A threonine in a loop just ahead of a helix, offering both its hydroxyl and its backbone for hydrogen bonding, is the most distinctive residue of this site on an ArsR family transcriptional regulator from Propionibacteriales. The helix beyond it presents a proline, neighbouring histidines and basic side chains.

Target sequence: MPKPLPVIELAPAGGACCAPLADAPLTAEQAEELAVRLKAIADPTRLRLLSLMLASPGMQACTCDLTEPLGLTQPTITHHLRKLAAAGLVVPERRVGNFTYYRVVSDALTGLAGIFAPVTAT

Starting design, a 92-residue helical minibinder: GEFRRFKRRAERQMRYIEDVAERIRRGELSRREIYREATIIFARLDYVEDYLDEVDRDPDVSRREKREVRRIVREFERKVDNFDEAEMAAAN

All structures and binding effects here are computed with a model, not measured.

The binder faces that threonine, target T73, and its surroundings with helices 2 and 3. Residues belong to the binder unless marked as the target's. The parent is the best design so far, from which each variant is made.

## Variant 1

R31->K + F42->L + M88->E alters both contact helices. R31 hydrogen-bonds to the backbone of target L72, M88 rests against that leucine, and F42 covers target T76 and H79. In a word, the prediction is worse, and by a wide margin. No reliable complex emerges. A carboxylate beside a leucine may be costly, but any of the replacements could contribute.

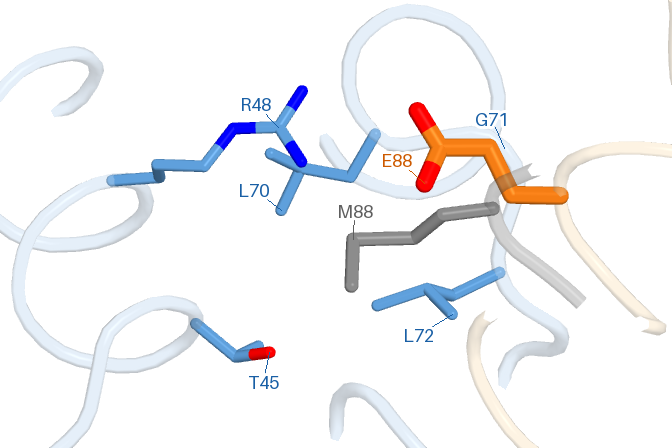
M88->E beside target R48, L70 and L72, with the old side chain gray, the new one orange and target residues blue. Each close-up shows one of several predicted models, with close polar atoms joined by dashes; the discussion ignores those that don't recur across predictions.

## Variant 2

In L45->F + D81->Q + D84->I + E87->R, the original L45 grazes target H79, D81 lies near target D43, D84 hydrogen-bonds to target H80, and E87 to target T73 and T76. This variant may well bind far less tightly than the parent, according to the model. Its placement is uncertain, plausibly because arginine cannot accept the hydrogen bonds that glutamate does.

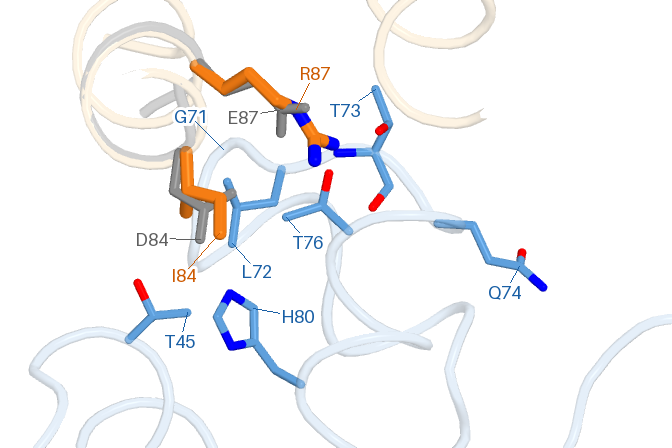
E87->R and D84->I, laid onto the parent's pose near target T73, T76 and H80.

## Variant 3

Y35->Q + E49->D + M88->L replaces a ring lying on target T73 and P75, a salt bridge to target K83, and the methionine on target L72. This binder is predicted to underperform the parent. It has no dependable pose, so poorer reach of the shorter side chains is only a guess.

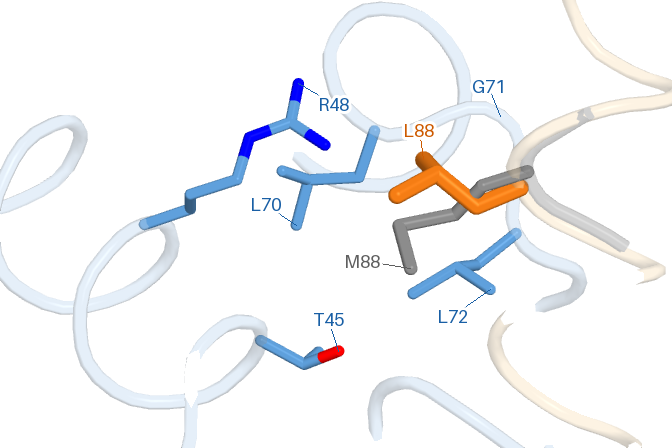
M88->L, overlaid on the parent's pose near target R48 and L72.

## Variant 4

Y35->A + D46->E + E87->G changes the tyrosine on target P75, an aspartate brushing target R82, and the glutamate bonded to target T73 and T76. Set against the parent, its computed binding is far inferior. The model cannot settle on a complex, probably because alanine and glycine leave little to hold the target loop.

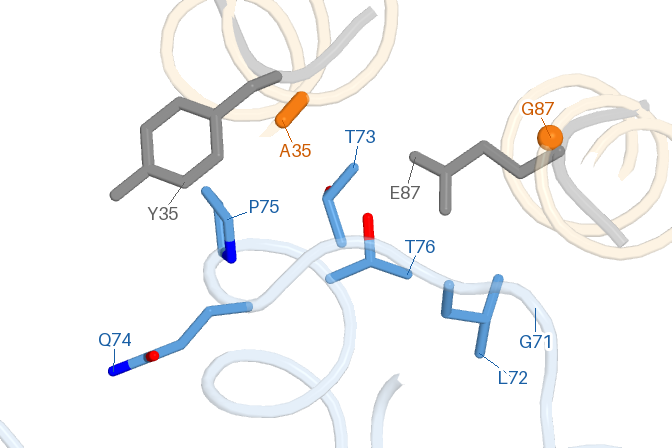
E87->G and Y35->A on the parent's pose, with target T73, P75 and T76.

## Variant 5

D81->E + E87->R + M88->L stays within helix 3, at positions facing target D43, T73 and L72 respectively. The short verdict on predicted binding is much worse. No trustworthy pose results. The other replacements are fairly conservative, so the charge reversal at 87 is the main suspect.

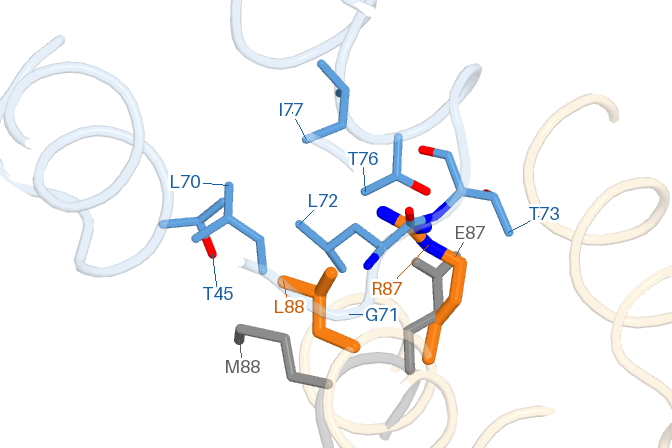
E87->R and M88->L, superposed on the parent's pose beside target L72, T73 and T76.

## Variant 6

In I34->Q + F42->L + E87->W, the outgoing I34 skims target T73, F42 lies on target T76 and H79, and E87 bonds to target T73 and T76. The variant is expected to bind far less tightly than the parent. It finds no clear position, and a bulky indole seems a poor substitute for a carboxylate among hydroxyls.

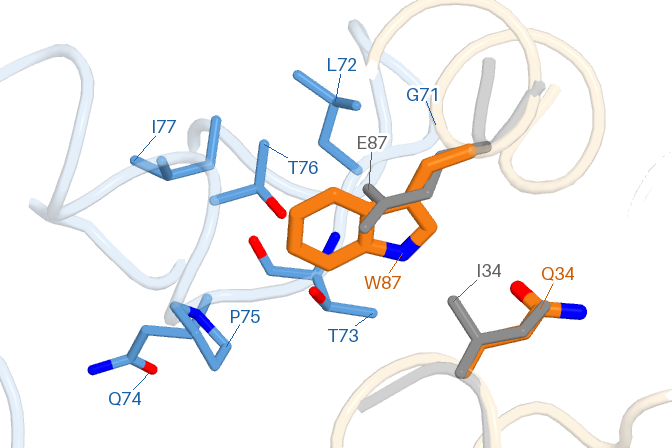
E87->W and I34->Q, laid onto the parent's pose around target L72, T73 and T76.

## Variant 7

F42->V + D53->A + D84->S shrinks the ring on target T76 and H79, an aspartate with no lasting contact, and the aspartate bonded to target H80. This binder is predicted to outbind the parent, and all three replacements carry forward.

V42 sits on target P75 and H79, while S84 keeps the hydrogen bond and also nestles against target H80. V80 now meets target H79, and E77 and D81 form salt bridges with target K83 and R46 respectively. The R31 hydrogen bond and E49 salt bridge disappear. Smaller side chains at 42 and 84 may let helix 3 settle closer, though their shares cannot be separated.

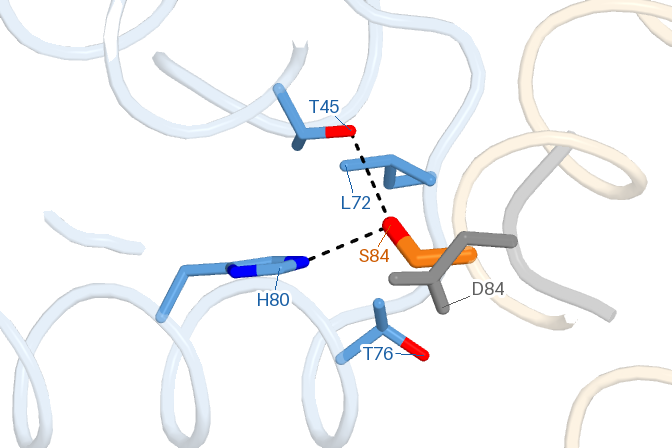
D84->S with target T45, T76 and H80.

## Variant 8

E49->A + S84->N removes a glutamate now only brushing target K83 and enlarges the serine bonded to target H80. Against the new parent, modelled binding is far inferior. There is no reliable pose. Asparagine may crowd the histidine, though the lost negative charge at 49 could also matter.

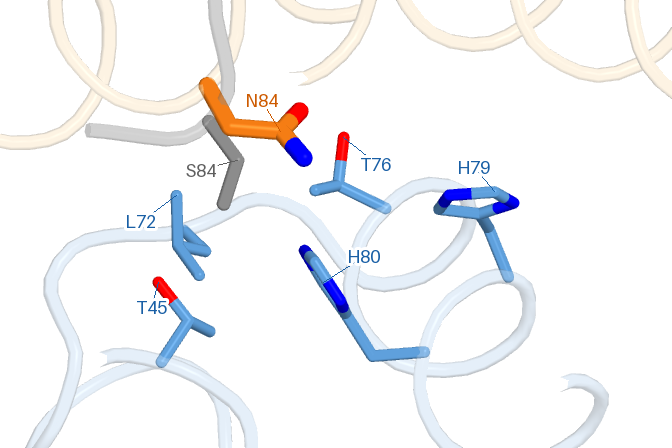
S84->N with target T76, H79 and H80.

## Variant 9

In A38->L + E49->R + R74->M + E77->K, the original A38 lightly touches target T73, P75 and T76, and R74 sits near the like charge of target K39. E49 grazes target K83, with which E77 forms a salt bridge. Put briefly, the prediction is far worse. The complex is unresolved, but turning acids into bases beside a lysine probably creates repulsion.

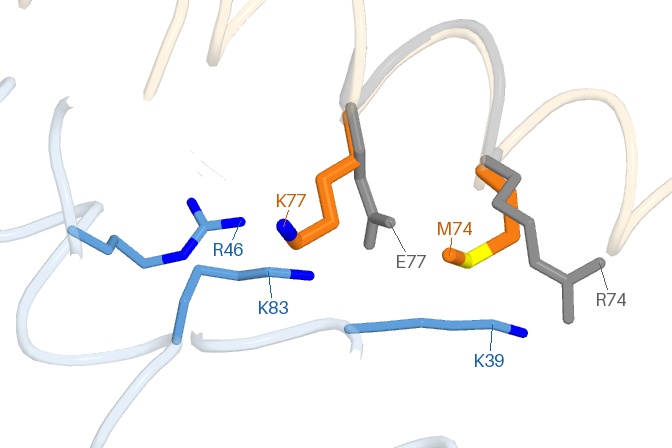
E77->K and R74->M on the parent's pose, with target K39, R46 and K83.

## Variant 10

Y35->E + D46->A exchanges the ring on target T73 and P75 and an aspartate that now pairs with target R82. By the model's estimate, this variant may well bind as tightly as the parent, which stays in place. E35 lies against the same residues, A46 makes no steady contact, and R31 regains the backbone of target L72. The ring and salt bridge seem dispensable here, unless gains and losses cancel.

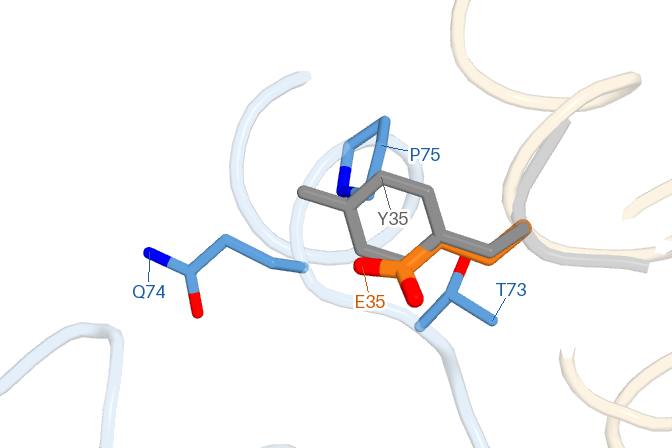
Y35->E against target T73, Q74 and P75.

## Variant 11

Y35->F + E49->Q + D50->W + E85->N alters the same tyrosine and three acids: E49 at the edge of target K83, D50 without a steady partner, and E85 near target D43. The binder underperforms the parent in the prediction. F35 keeps the packing, Q49 loses touch, W50 reaches target P4, and N85 hydrogen-bonds to target T45. R31 and L45 also gain contacts. These gains do not explain the decline, but reduced negative charge facing a basic site might.

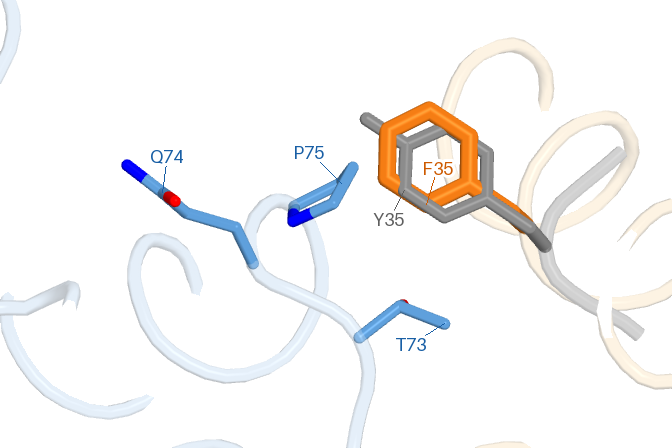
Y35->F against target T73, Q74 and P75.

## Variant 12

R31->K + D50->N + D81->Y changes two residues lacking stable contacts and the aspartate that bridges to target R46 near target D43. Compared with the parent, predicted binding is far inferior. No convincing pose is found, and losing the salt bridge to a bulky neutral ring is the likeliest cause.

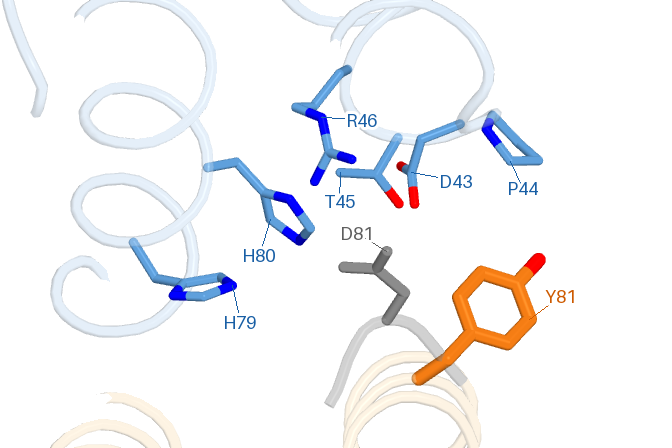
D81->Y among target D43, R46 and H79.

## Variant 13

V80->Y + E87->H replaces the valine on target H79 and the glutamate that lies on target L72 while bonding to target T73 and T76. Summed up, the computed result is much worse. The binder cannot be placed with confidence. Histidine probably cannot reproduce the carboxylate's hydrogen bonds, and tyrosine may be too large at 80.

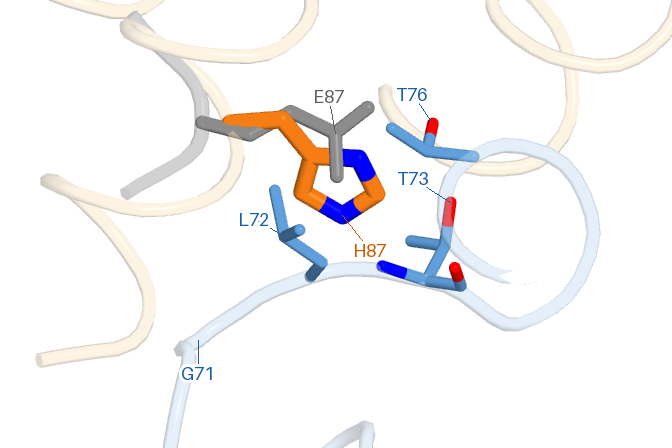
E87->H, overlaid on the parent's pose by target L72, T73 and T76.

## Variant 14

D46->Q + R74->E neutralizes the partner of target R82 and reverses the positive charge near target K39. The model suggests this variant may well bind more tightly than the parent, and it becomes the new parent. Q46 only grazes target R82, and E74 only grazes target K39. Relief of repulsion at 74 is a plausible reason, while variant 10 already suggests that the salt bridge at 46 can be spared.

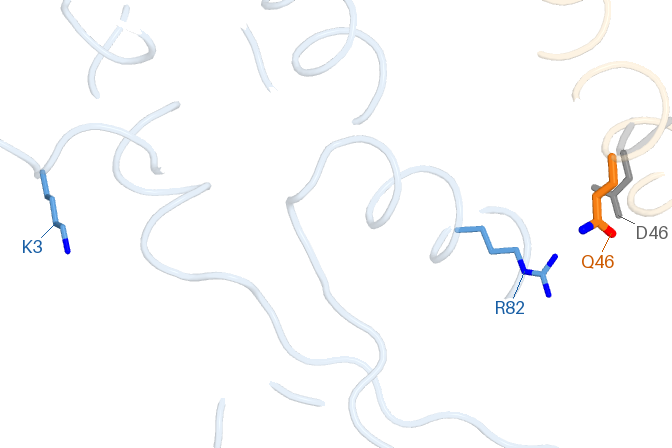
D46->Q with target K3 and R82.

## Variant 15

A38->Y + V42->N changes the small nonpolar residues of helix 2 that rest on target P75, with V42 also meeting target H79. This binder is predicted to fall far short of the parent. It has no well-defined pose. Tyrosine may overfill the space by the proline, and asparagine would put a polar amide into a nonpolar contact.

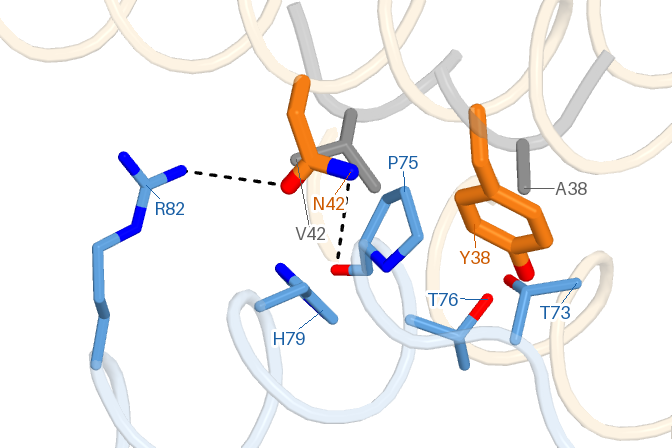
A38->Y and V42->N around target P75, T76 and H79.

## Variant 16

In R31->T + Y35->Q + T39->M + D81->K, the parent's R31 bonds to the backbone of target G71, Y35 lies on target T73 and P75, and T39 skims that proline. D81 pairs with target R46 and hydrogen-bonds to target H79. Beside the parent, computed binding proves far inferior.

Q35 and M39 both lie on target P75, but T31 is disengaged and K81 merely brushes target P44. V42, V80 and S84 lose their holds on target P75, H79 and H80 respectively, although E49 regains target K83. A lysine facing target R46 may push helix 3 out of place.

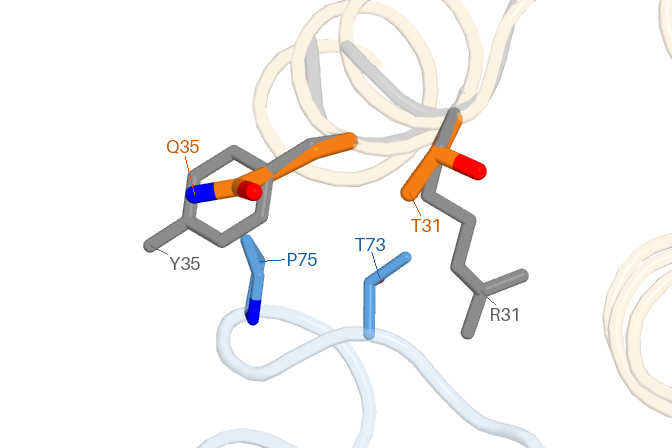
Y35->Q and R31->T near target T73 and P75, with the parent laid onto the new pose.

## Variant 17

Y35->M + E49->I + E74->D + E87->P replaces the ring on target P75, acids at the fringes of target K83 and K39, and the glutamate bonded to target T73 and T76. The word for this prediction is worse, by a long way. No credible complex forms. Proline removes the carboxylate and may also distort helix 3.

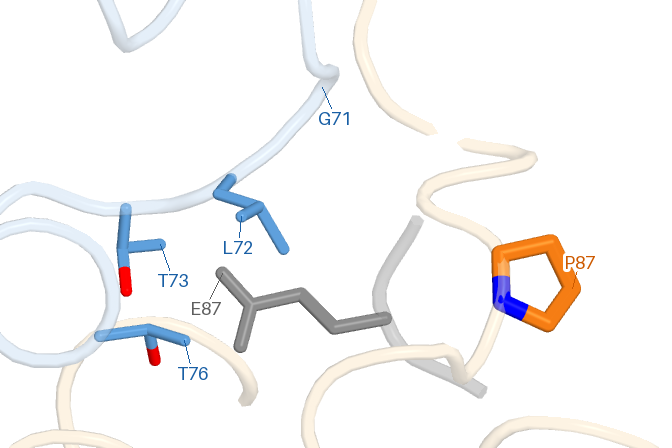
E87->P on the parent's pose, beside target L72, T73 and T76.

## Variant 18

D81->W + N92->Q swaps the aspartate held by target R46 and H79, plus the terminal residue, which has no steady contact. The variant is expected to bind much less tightly than the parent. W81 leans on target P44 and Q92 stays free, while contacts at 42, 49, 80 and 84 shift as in variant 16. The shared pattern suggests that D81 helps seat the centre of the interface.

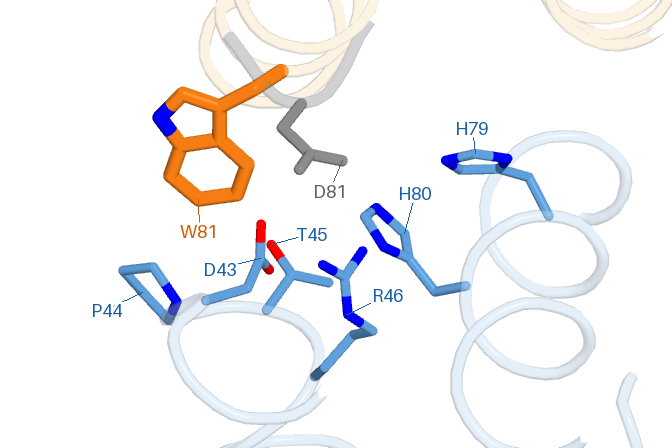
D81->W among target P44, R46 and H79.

## Variant 19

K7->R + F76->W + E85->D + M88->R changes two residues with no regular target contact, the glutamate near target D43, and the methionine on target R48 and L72. This binder is predicted to outbind the parent, and its replacements are kept.

R7 and W76 remain without steady contacts, D85 grazes target T45, and R88 sits near the like charge of target R48. Q46 and E77 gain packing on target R82 and K83 respectively, while R31 releases target G71. The shorter acid at 85 may ease repulsion from target D43, but the contacts do not clearly explain the gain.

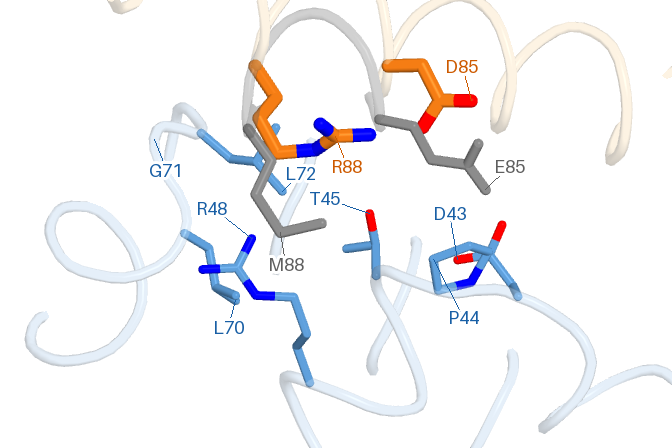
M88->R and E85->D with target D43, T45, R48 and L72.

## What the target wants

Variant 19 is the best design overall, with predicted binding far better than the start. It carries K7->R + F42->V + D46->Q + D53->A + R74->E + F76->W + D84->S + E85->D + M88->R.

Final sequence: GEFRRFRRRAERQMRYIEDVAERIRRGELSRREIYREATIIVARLQYVEDYLAEVDRDPDVSRREKREVRRIVEEWERKVDNFSDAERAAAN

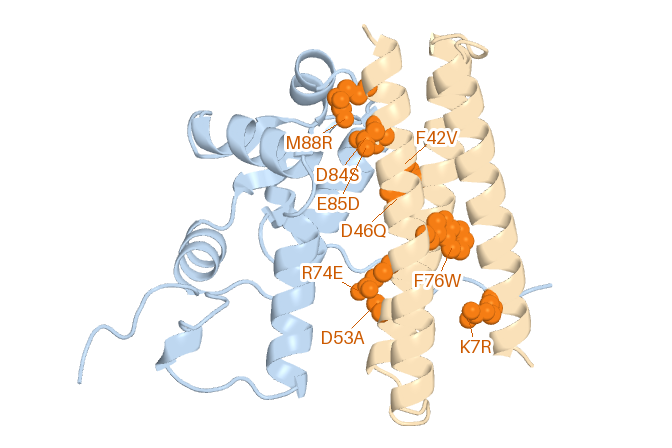
The final complex, with the target pale blue, the binder pale orange and side chains that differ from the start as orange spheres.

The predictions favor two acidic anchors on helix 3. E87 hydrogen-bonds to the backbone and side chain of target T73 and to target T76, while D81 engages target R46 and H79. Every variant replacing either fares far worse, though always with other replacements present. Between them, the favored design has a small polar serine at 84 for target H80. Alongside, V80 packs against target H79 and E77 pairs with target K83.

On helix 2, the predictions favor compact nonpolar residues against target P75, with alanine at 38 and valine at 42. Y35 covers target T73 and P75, though glutamate appears able to stand in. E49 and D50 finish in salt bridges with target R82, so 46 can be neutral.

The modelled results argue against bulk at 38, 80, 81 and 84, and against positive charge facing target K39, R46 or K83. R88 near target R48 is a tolerated pairing of like charges, but it arrives with other replacements and is not shown to help by itself.